Minibinder designs against a Desulfovibrionaceae transglutaminase

Target, transglutaminase from Desulfovibrionaceae: MLFKPPPIKKSAPKPRKRVAASKGPLKDTKGNIRLFRTIELKGKNKTLARWKRIVDKMAVHKQLYLSNSLPTSGKNQQKRWKQFKSTVVSKSRMQQLRKVNTYFNNWPYRLDKENWGKQEYWASPPEFVKKSGDCEDYAIAKYYALRELGLSASSMRIVALMDNIRRLGHAVLVVYLNGDAWVLDNQTKLVLSHSKFSHYVPQFSVNETNRWAHIPVKKNQPASKPKK

Starting minibinder: MKRREAFIRLLFRLYRLLRKIPGDPDQMWYILEILKDDADGDKELLRQNFEFLKEFFRENGFPESEIRELERLFYEFLRQ

Backbone model:
Amino acid sequence: MLFKPPPIKKSAPKPRKRVAASKGPLKDTKGNIRLFRTIELKGKNKTLARWKRIVDKMAVHKQLYLSNSLPTSGKNQQKRWKQFKSTVVSKSRMQQLRKVNTYFNNWPYRLDKENWGKQEYWASPPEFVKKSGDCEDYAIAKYYALRELGLSASSMRIVALMDNIRRLGHAVLVVYLNGDAWVLDNQTKLVLSHSKFSHYVPQFSVNETNRWAHIPVKKNQPASKPKK
Amino acid sequence: MKRREAFIRLLFRLYRLLRKIPGDPDQMWYILEILKDDADGDKELLRQNFEFLKEFFRENGFPESEIRELERLFYEFLRQ
């Protein structure tokens, strides 16, 4: 039996089939958060090649705009980021989440195909700022912005999911803070609890060290013989 | 050889249970890939993930007899 990762599906204008939404509890029996009401399996292994490229690149940069090869427009972007960061560094973590979400949501949205000539290219934060990206590119930029503000990798995940209302693949940043999981989404300036997104069905999630598979839970689902 | 055969037996039984649950087929693939990676590198994480899978099957109404059989295959694999 062949165990290969399916390709990460990029949104296309045409809606896709709905998937079964998770109906399970928000927490397990030990009180741990069940992100989007799913059961999670944690892997320590190497992440997707697309994500690994970004992690390796950001390990060299250390900062969002640390590069001596930036063009003049890159220097303006670096100044803009430094100015923004100085306005938020003293704010509460929740305020930082909201302001980071708004800051990066103001970049124009583009599909990966239009931007990089590849259907499933994940842009690093410098690439995102230089060219606008897809929904995962917004999540990646916010991830590293919050890393630079002092949040740990262990408190954050980039989540690939199906949006059952829009019927498109989507990606968001999730931040664990104050006993909840907060969603930074390029589709809204609001930073809301994951519990408010019953139409989001995660497929997998990643951070710098781990990946997770997500399993939806259905109430009162009998164990029955399927028909072929 | 014995270890690989035991693991294949475990994964095949797990696959048969997972396909009974409506959902995105890609999620089943992600589950199996994580377990494969754990089996190669981190037995404690594998045990933790297996406990979460048993909880998942119980919450989805699978009979305890099926869960115990899966558990038997799991510990058979671990003893290799």

The structures and the effect of every replacement are computed predictions, not measurements.

Design 1. Replacements D37N and N49K, predicted affinity: down. In the starting binder, Asp37 on helix 2 forms a salt bridge with target Arg211, while Asn49 on helix 3 rests against target Leu41 and hydrogen-bonds to the backbone of target Lys42. The variant cannot be placed reliably, and either replacement could be responsible. The starting sequence remains the baseline.

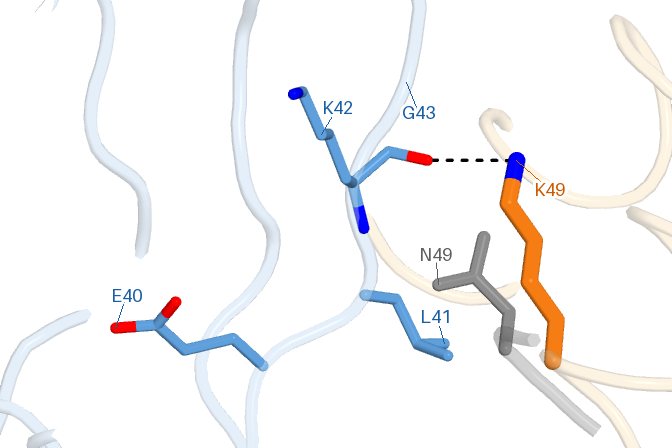
N49K near target Glu40, Leu41, Lys42 and Gly43, with the old side chain gray, the new one orange and target residues blue. Here and below, any dashes link polar atoms that lie close in one sampled model; the description keeps to bonds found in a majority of the models.

Design 2. The model suggests that R19Y, L32V, N49I and F56W leave affinity far lower than before. In the baseline, binder Arg19 has no steady partner, Leu32 meets target Phe3, and Phe56 lies against target Ile39, Ile215 and Val217. Both hydrophobic side chains change size, and isoleucine cannot reproduce the Asn49 hydrogen bond. No dependable pose emerges to separate these effects.

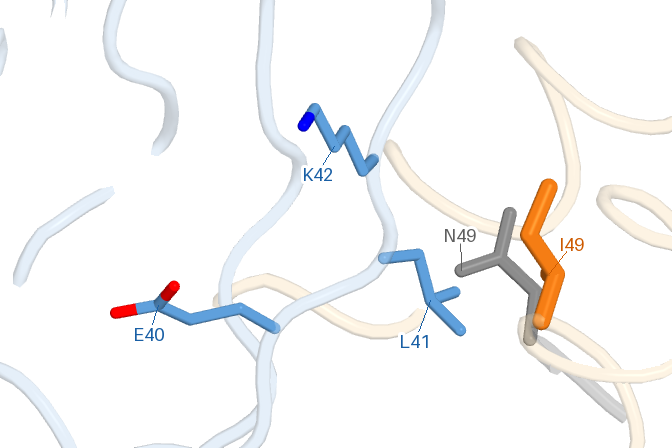
N49I laid onto the earlier pose, beside target Glu40, Leu41 and Lys42.

Design 3. Note on P22F, D37S, D42Y and F52Y: predicted binding goes down. Binder Pro22 and Phe52 only graze the target, whereas Asp37 and the loop residue Asp42 pair with target Arg211 and Lys44, respectively. Removing two salt bridges is a plausible cost, but the variant's placement is uncertain and the new aromatic side chains may also contribute.

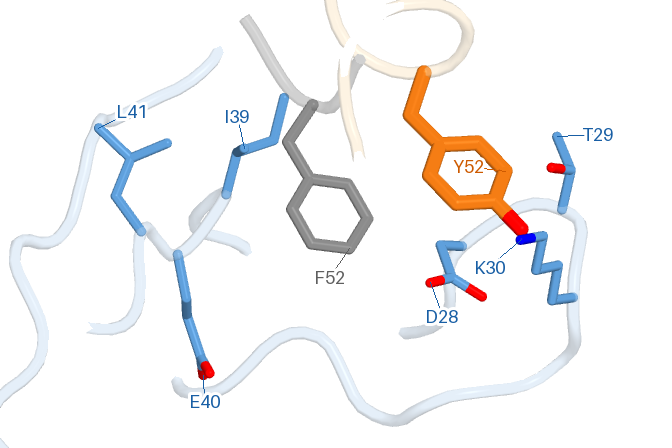
F52Y laid onto the earlier pose, near target Asp28, Ile39, Glu40 and Leu41.

Design 4. The variant with I34L and N49I is dropped; it is predicted to bind far worse. Binder Ile34, on helix 2, sits against target Leu41, Gly43, Trp212 and Ala213. Leucine keeps the hydrophobic character but branches differently, while position 49 again loses its amide. Without a reliable pose, neither change can be singled out.

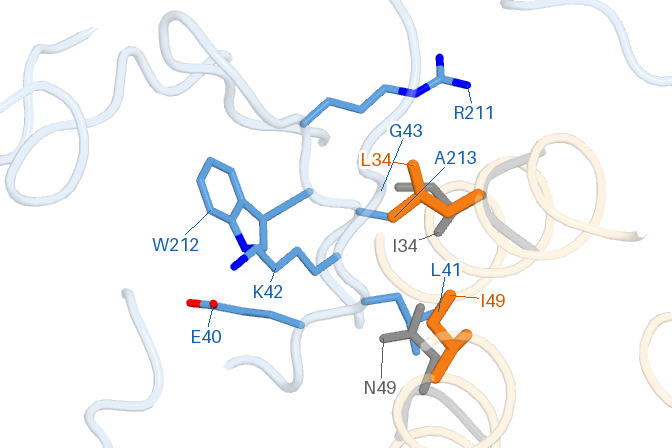
I34L and N49I laid onto the earlier pose, with target Leu41, Lys42, Gly43, Trp212 and Ala213.

Design 5. Replacements E55D, E59W, N60F and G61T, predicted affinity: sharply down. On binder helix 3, Glu55 and Glu59 both pair with target Arg34, and Asn60 hydrogen-bonds to the backbone of target Lys218. Binder Gly61 begins the following loop. Putting aromatics on this polar patch and removing a flexible glycine could each hurt, but there is no trustworthy pose to confirm either.

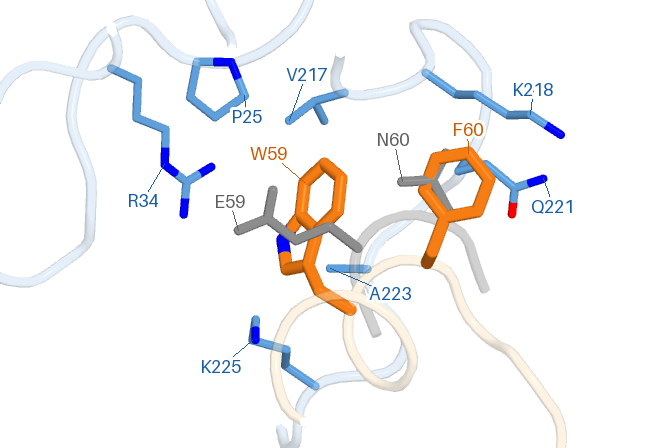
E59W and N60F near target Arg34, Val217, Lys218 and Gln221.

Design 6. The model suggests that I34V and G41N leave affinity higher than before. Binder Val34 keeps the contact with target Leu41 and also meets target Arg211. Asn41, at the end of binder helix 2, hydrogen-bonds to target Lys46, where glycine had no steady partner. Elsewhere, binder Asp24 gains a salt bridge with target Arg16, and binder Gln27 settles against target Gln203. The smaller branched side chain, the new hydrogen bond or both may help. Both replacements enter the baseline.

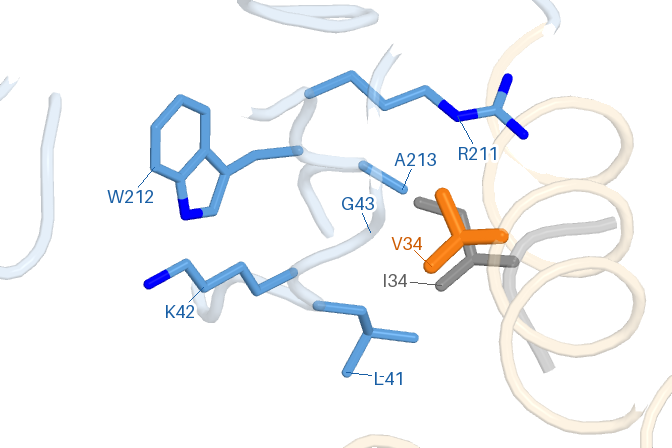
I34V among target Leu41, Gly43, Arg211, Trp212 and Ala213.

Design 7. Note on N49L: predicted binding goes down steeply. Leucine is close to asparagine in size and could in principle still touch target Leu41, but its side chain cannot hydrogen-bond to the backbone of target Lys42. This replacement alone leaves the binder without a dependable pose. The amide therefore appears to be an anchor, which fits the losses in designs 1, 2 and 4. Asn49 stays.

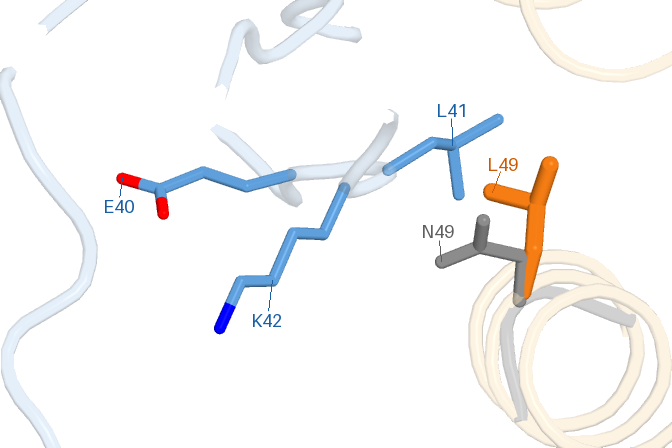
N49L laid onto the earlier pose, beside target Glu40, Leu41 and Lys42.

Design 8. The F52K variant is a keeper; it is predicted to bind far better. Phe52, on binder helix 3, only brushes target Ile39, Glu40 and Leu41. Lysine instead hydrogen-bonds to the Glu40 backbone, probably giving the binder a second polar anchor on the strand that Asn49 already holds. The gain comes even though binder Asp24 loses its salt bridge with target Arg16. Lys52 joins the baseline.

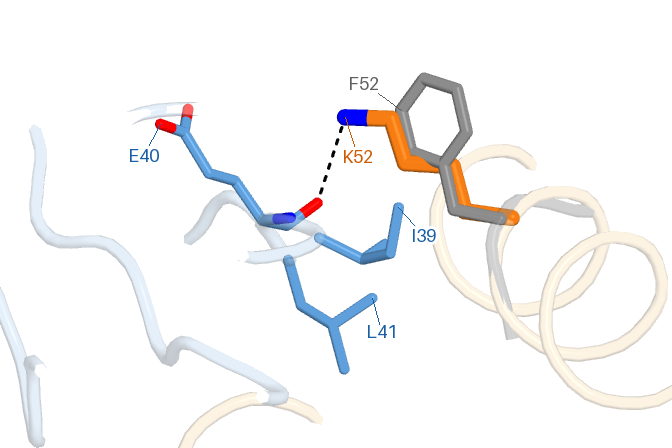
F52K alongside target Ile39, Glu40 and Leu41.

Design 9. Replacements G23V, D24T, W29R and Y30N, predicted affinity: up. The binder shifts on the target. In the loop before helix 2, two marginal positions find partners: Val23 rests on target Pro216 and Thr24 hydrogen-bonds to target Gln203. On helix 2, Tyr30 lay against target Pro6, Gln203 and Phe204; Asn30 hydrogen-bonds to target Arg50, Arg211 and the Gln203 backbone while touching Phe204 and Ala213. These bonds may outweigh the apparent costs: binder Trp29's contacts with target Phe3 through Pro6 disappear, binder Leu32 leaves Phe3, and the new Arg29 sits near the like-charged target Arg50. All four replacements carry forward, with their separate effects unknown.

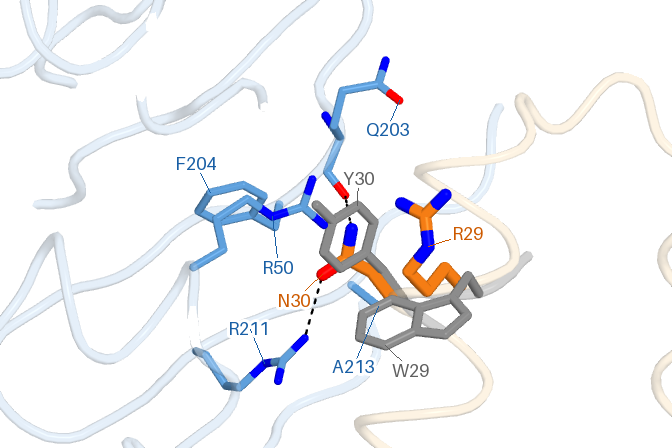
Y30N and W29R, with the old binder laid onto the new pose, near target Arg50, Gln203, Phe204, Arg211 and Ala213.

Design 10. The model suggests that D38V and E59D leave affinity about where it was. Binder position 38 skims target Lys42 and Gly43 with either side chain. Shortening binder Glu59 gives up its contact with target Lys23 and its salt bridge with target Arg34, so that pairing seems to contribute little. The baseline is unchanged.

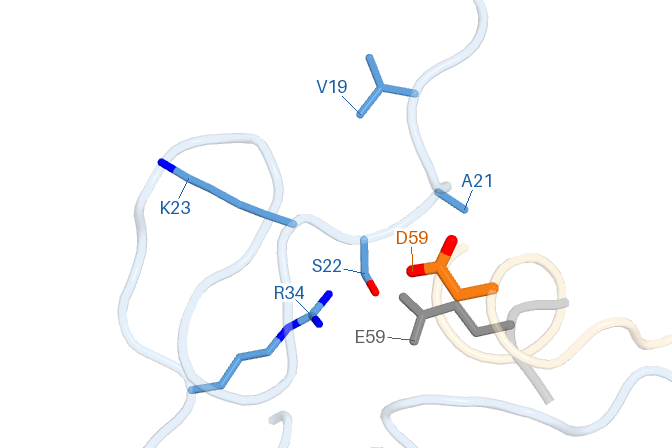
E59D near target Val19, Lys23 and Arg34.

Design 11. Note on E71Q: predicted binding stays put. Position 71, on binder helix 4, makes no lasting target contact as glutamate or glutamine, which probably explains why its charge matters so little. The baseline keeps Glu71.

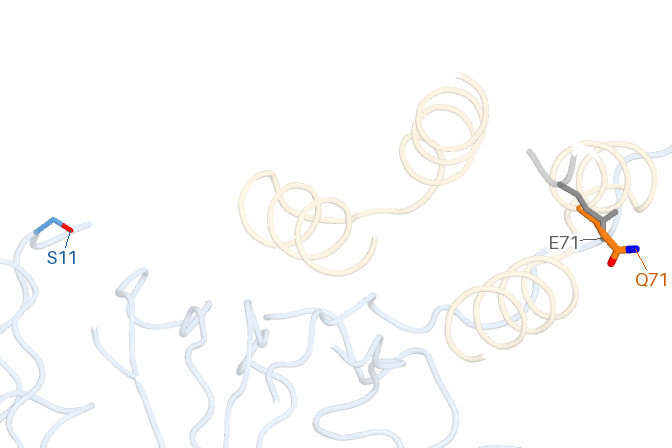
E71Q shown with target Ser11.

Design 12. The variant with Q27E and E33M is dropped; it is expected to bind worse. On binder helix 2, Gln27 hydrogen-bonds to the backbone of target Pro202, while Glu33 touches target Leu48 and pairs with target Arg211. Glu27 trades the backbone bond for a salt bridge with target Lys219, and the uncharged Met33 hardly reaches Arg211. Binder Thr24 and Asp26 also lose hold of target Gln203. One new ion pair apparently cannot repay these losses.

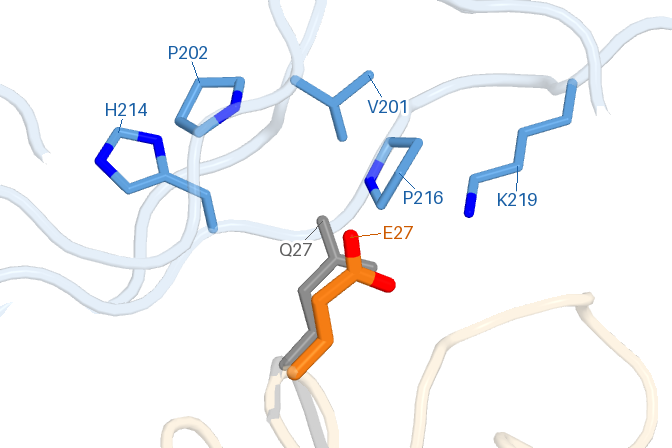
Q27E, with the old binder laid onto the new pose, near target Pro202, His214, Pro216 and Lys219.

Design 13. Replacements K20P, L35I, R58K and E59R, predicted affinity: essentially flat. Binder positions 20 and 58 have little or no target contact before or after. Ile35 loosens the contact that Leu35 makes with target Leu41, and Arg59 puts a positive charge beside target Arg34. Tolerance of this charge reversal again suggests that the Glu59 salt bridge is dispensable. None of the four is kept.

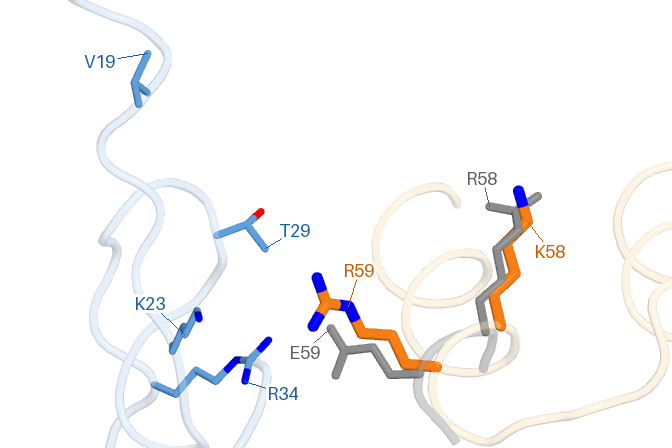
E59R and R58K near target Lys23, Thr29 and Arg34.

Design 14. The model suggests that D38P and D42T leave affinity lower than before. Binder Asp42 lies against target Lys44 and forms a salt bridge with it; threonine does neither. Proline at the lightly engaged position 38 may also distort helix 2. The binder moves, gaining loop contacts with target Val19 and Ala20, while its Ile31 comes off target Leu41. The lost charge or the strained helix could explain the decline.

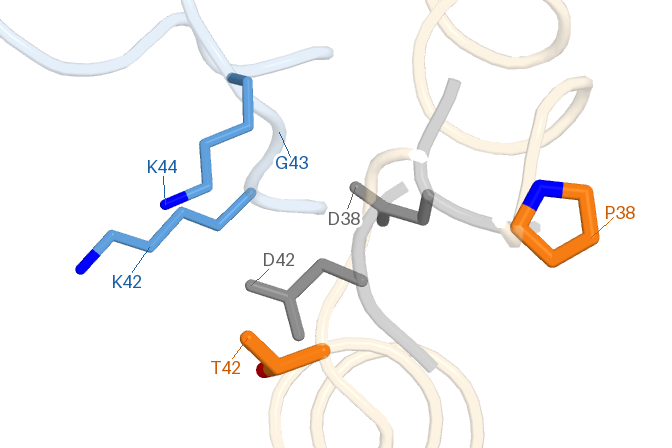
D38P and D42T beside target Lys42, Gly43 and Lys44.

Design 15. Note on E33V, D42L, L53Y and E71L: predicted binding goes far down. Binder Val33 touches target Thr47 instead of pairing with Arg211, and binder Leu42 lets go of target Lys44. Binder Tyr53 still meets target Leu41, and position 71 stays out of contact. In the shifted pose, binder Asn30 also loses its bond to the target Gln203 backbone. Removing two acids that face basic residues is a likely cause, though no replacement is isolated.

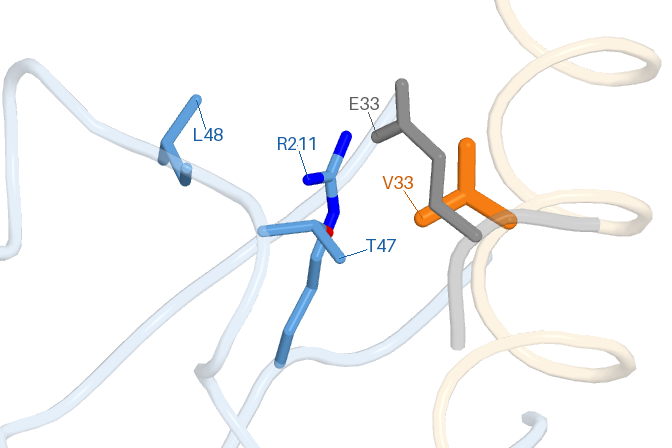
E33V near target Thr47, Leu48 and Arg211.

Design 16. The R58Y variant brings no predicted gain or loss. Neither side chain at this helix 3 position engages the target steadily, so the aromatic ring seems to have nothing to work with. The baseline keeps Arg58.

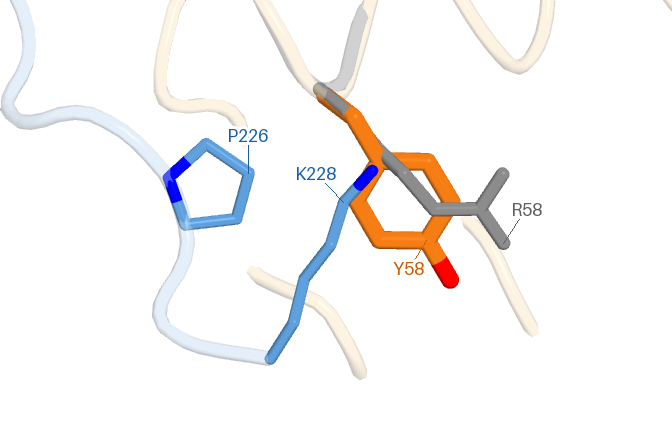
R58Y, with the old binder laid onto the new pose, shown with target Pro226 and Lys228.

Design 17. Replacements F56T and E59G, predicted affinity: about level. Binder Thr56 keeps phenylalanine's contact with target Ile39 but not Ile215, and Gly59 gives up target Lys23 and Arg34. Target Leu41 gains contact with binder Lys52 and loses it with binder Leu35. This end of helix 3 appears to tolerate smaller side chains, but neither replacement is carried forward.

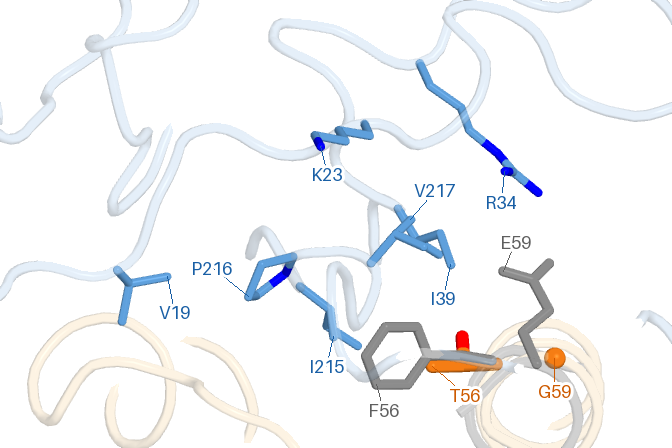
F56T and E59G near target Lys23, Arg34, Ile39 and Ile215.

The best overall is design 9, which carries G23V, D24T, W29R, Y30N, I34V, G41N and F52K. Its interface is modelled with confidence, and it is predicted to bind far better than the starting binder.

Final sequence: MKRREAFIRLLFRLYRLLRKIPVTPDQMRNILEVLKDDADNDKELLRQNFEKLKEFFRENGFPESEIRELERLFYEFLRQ

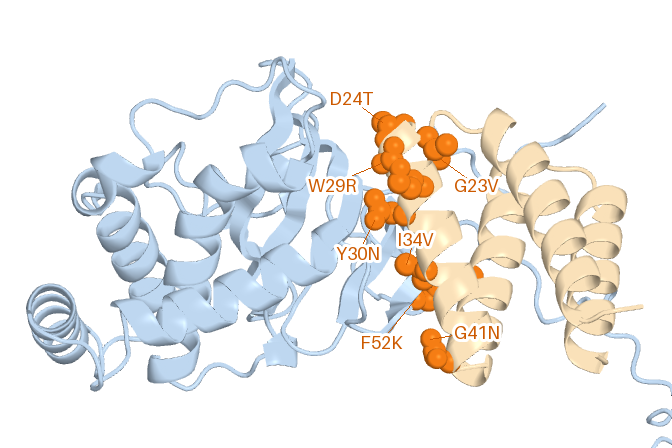
The whole final complex, with the target pale blue, the binder pale orange and side chains that differ from the start as orange spheres.

The predictions favor a binder that hydrogen-bonds to the backbone of the target strand around Leu41. The clearest evidence comes from two single replacements on helix 3: position 49 wants asparagine, whose amide reaches target Lys42, and position 52 does far better with lysine, reaching target Glu40, than with phenylalanine. Around these anchors, hydrophobic binder residues Ile31, Val34, Leu35 and Leu53 cover target Leu41.

They also favor polar side chains at binder Thr24, Gln27 and Asn30, facing target Pro202, Gln203, Arg50 and Arg211, and acids at binder positions 33 and 42 for target Arg211 and Lys44. These preferences, like those for Val23 and Val34, rest on grouped replacements and are less certain. Binder positions 58, 59 and 71 tolerate varied side chains, and position 56 accepts threonine. The changes to avoid are a hydrophobic residue at binder position 49 and, more tentatively, loss of the acids at 33 and 42, proline within helix 2, and bulky aromatics together at 59 and 60.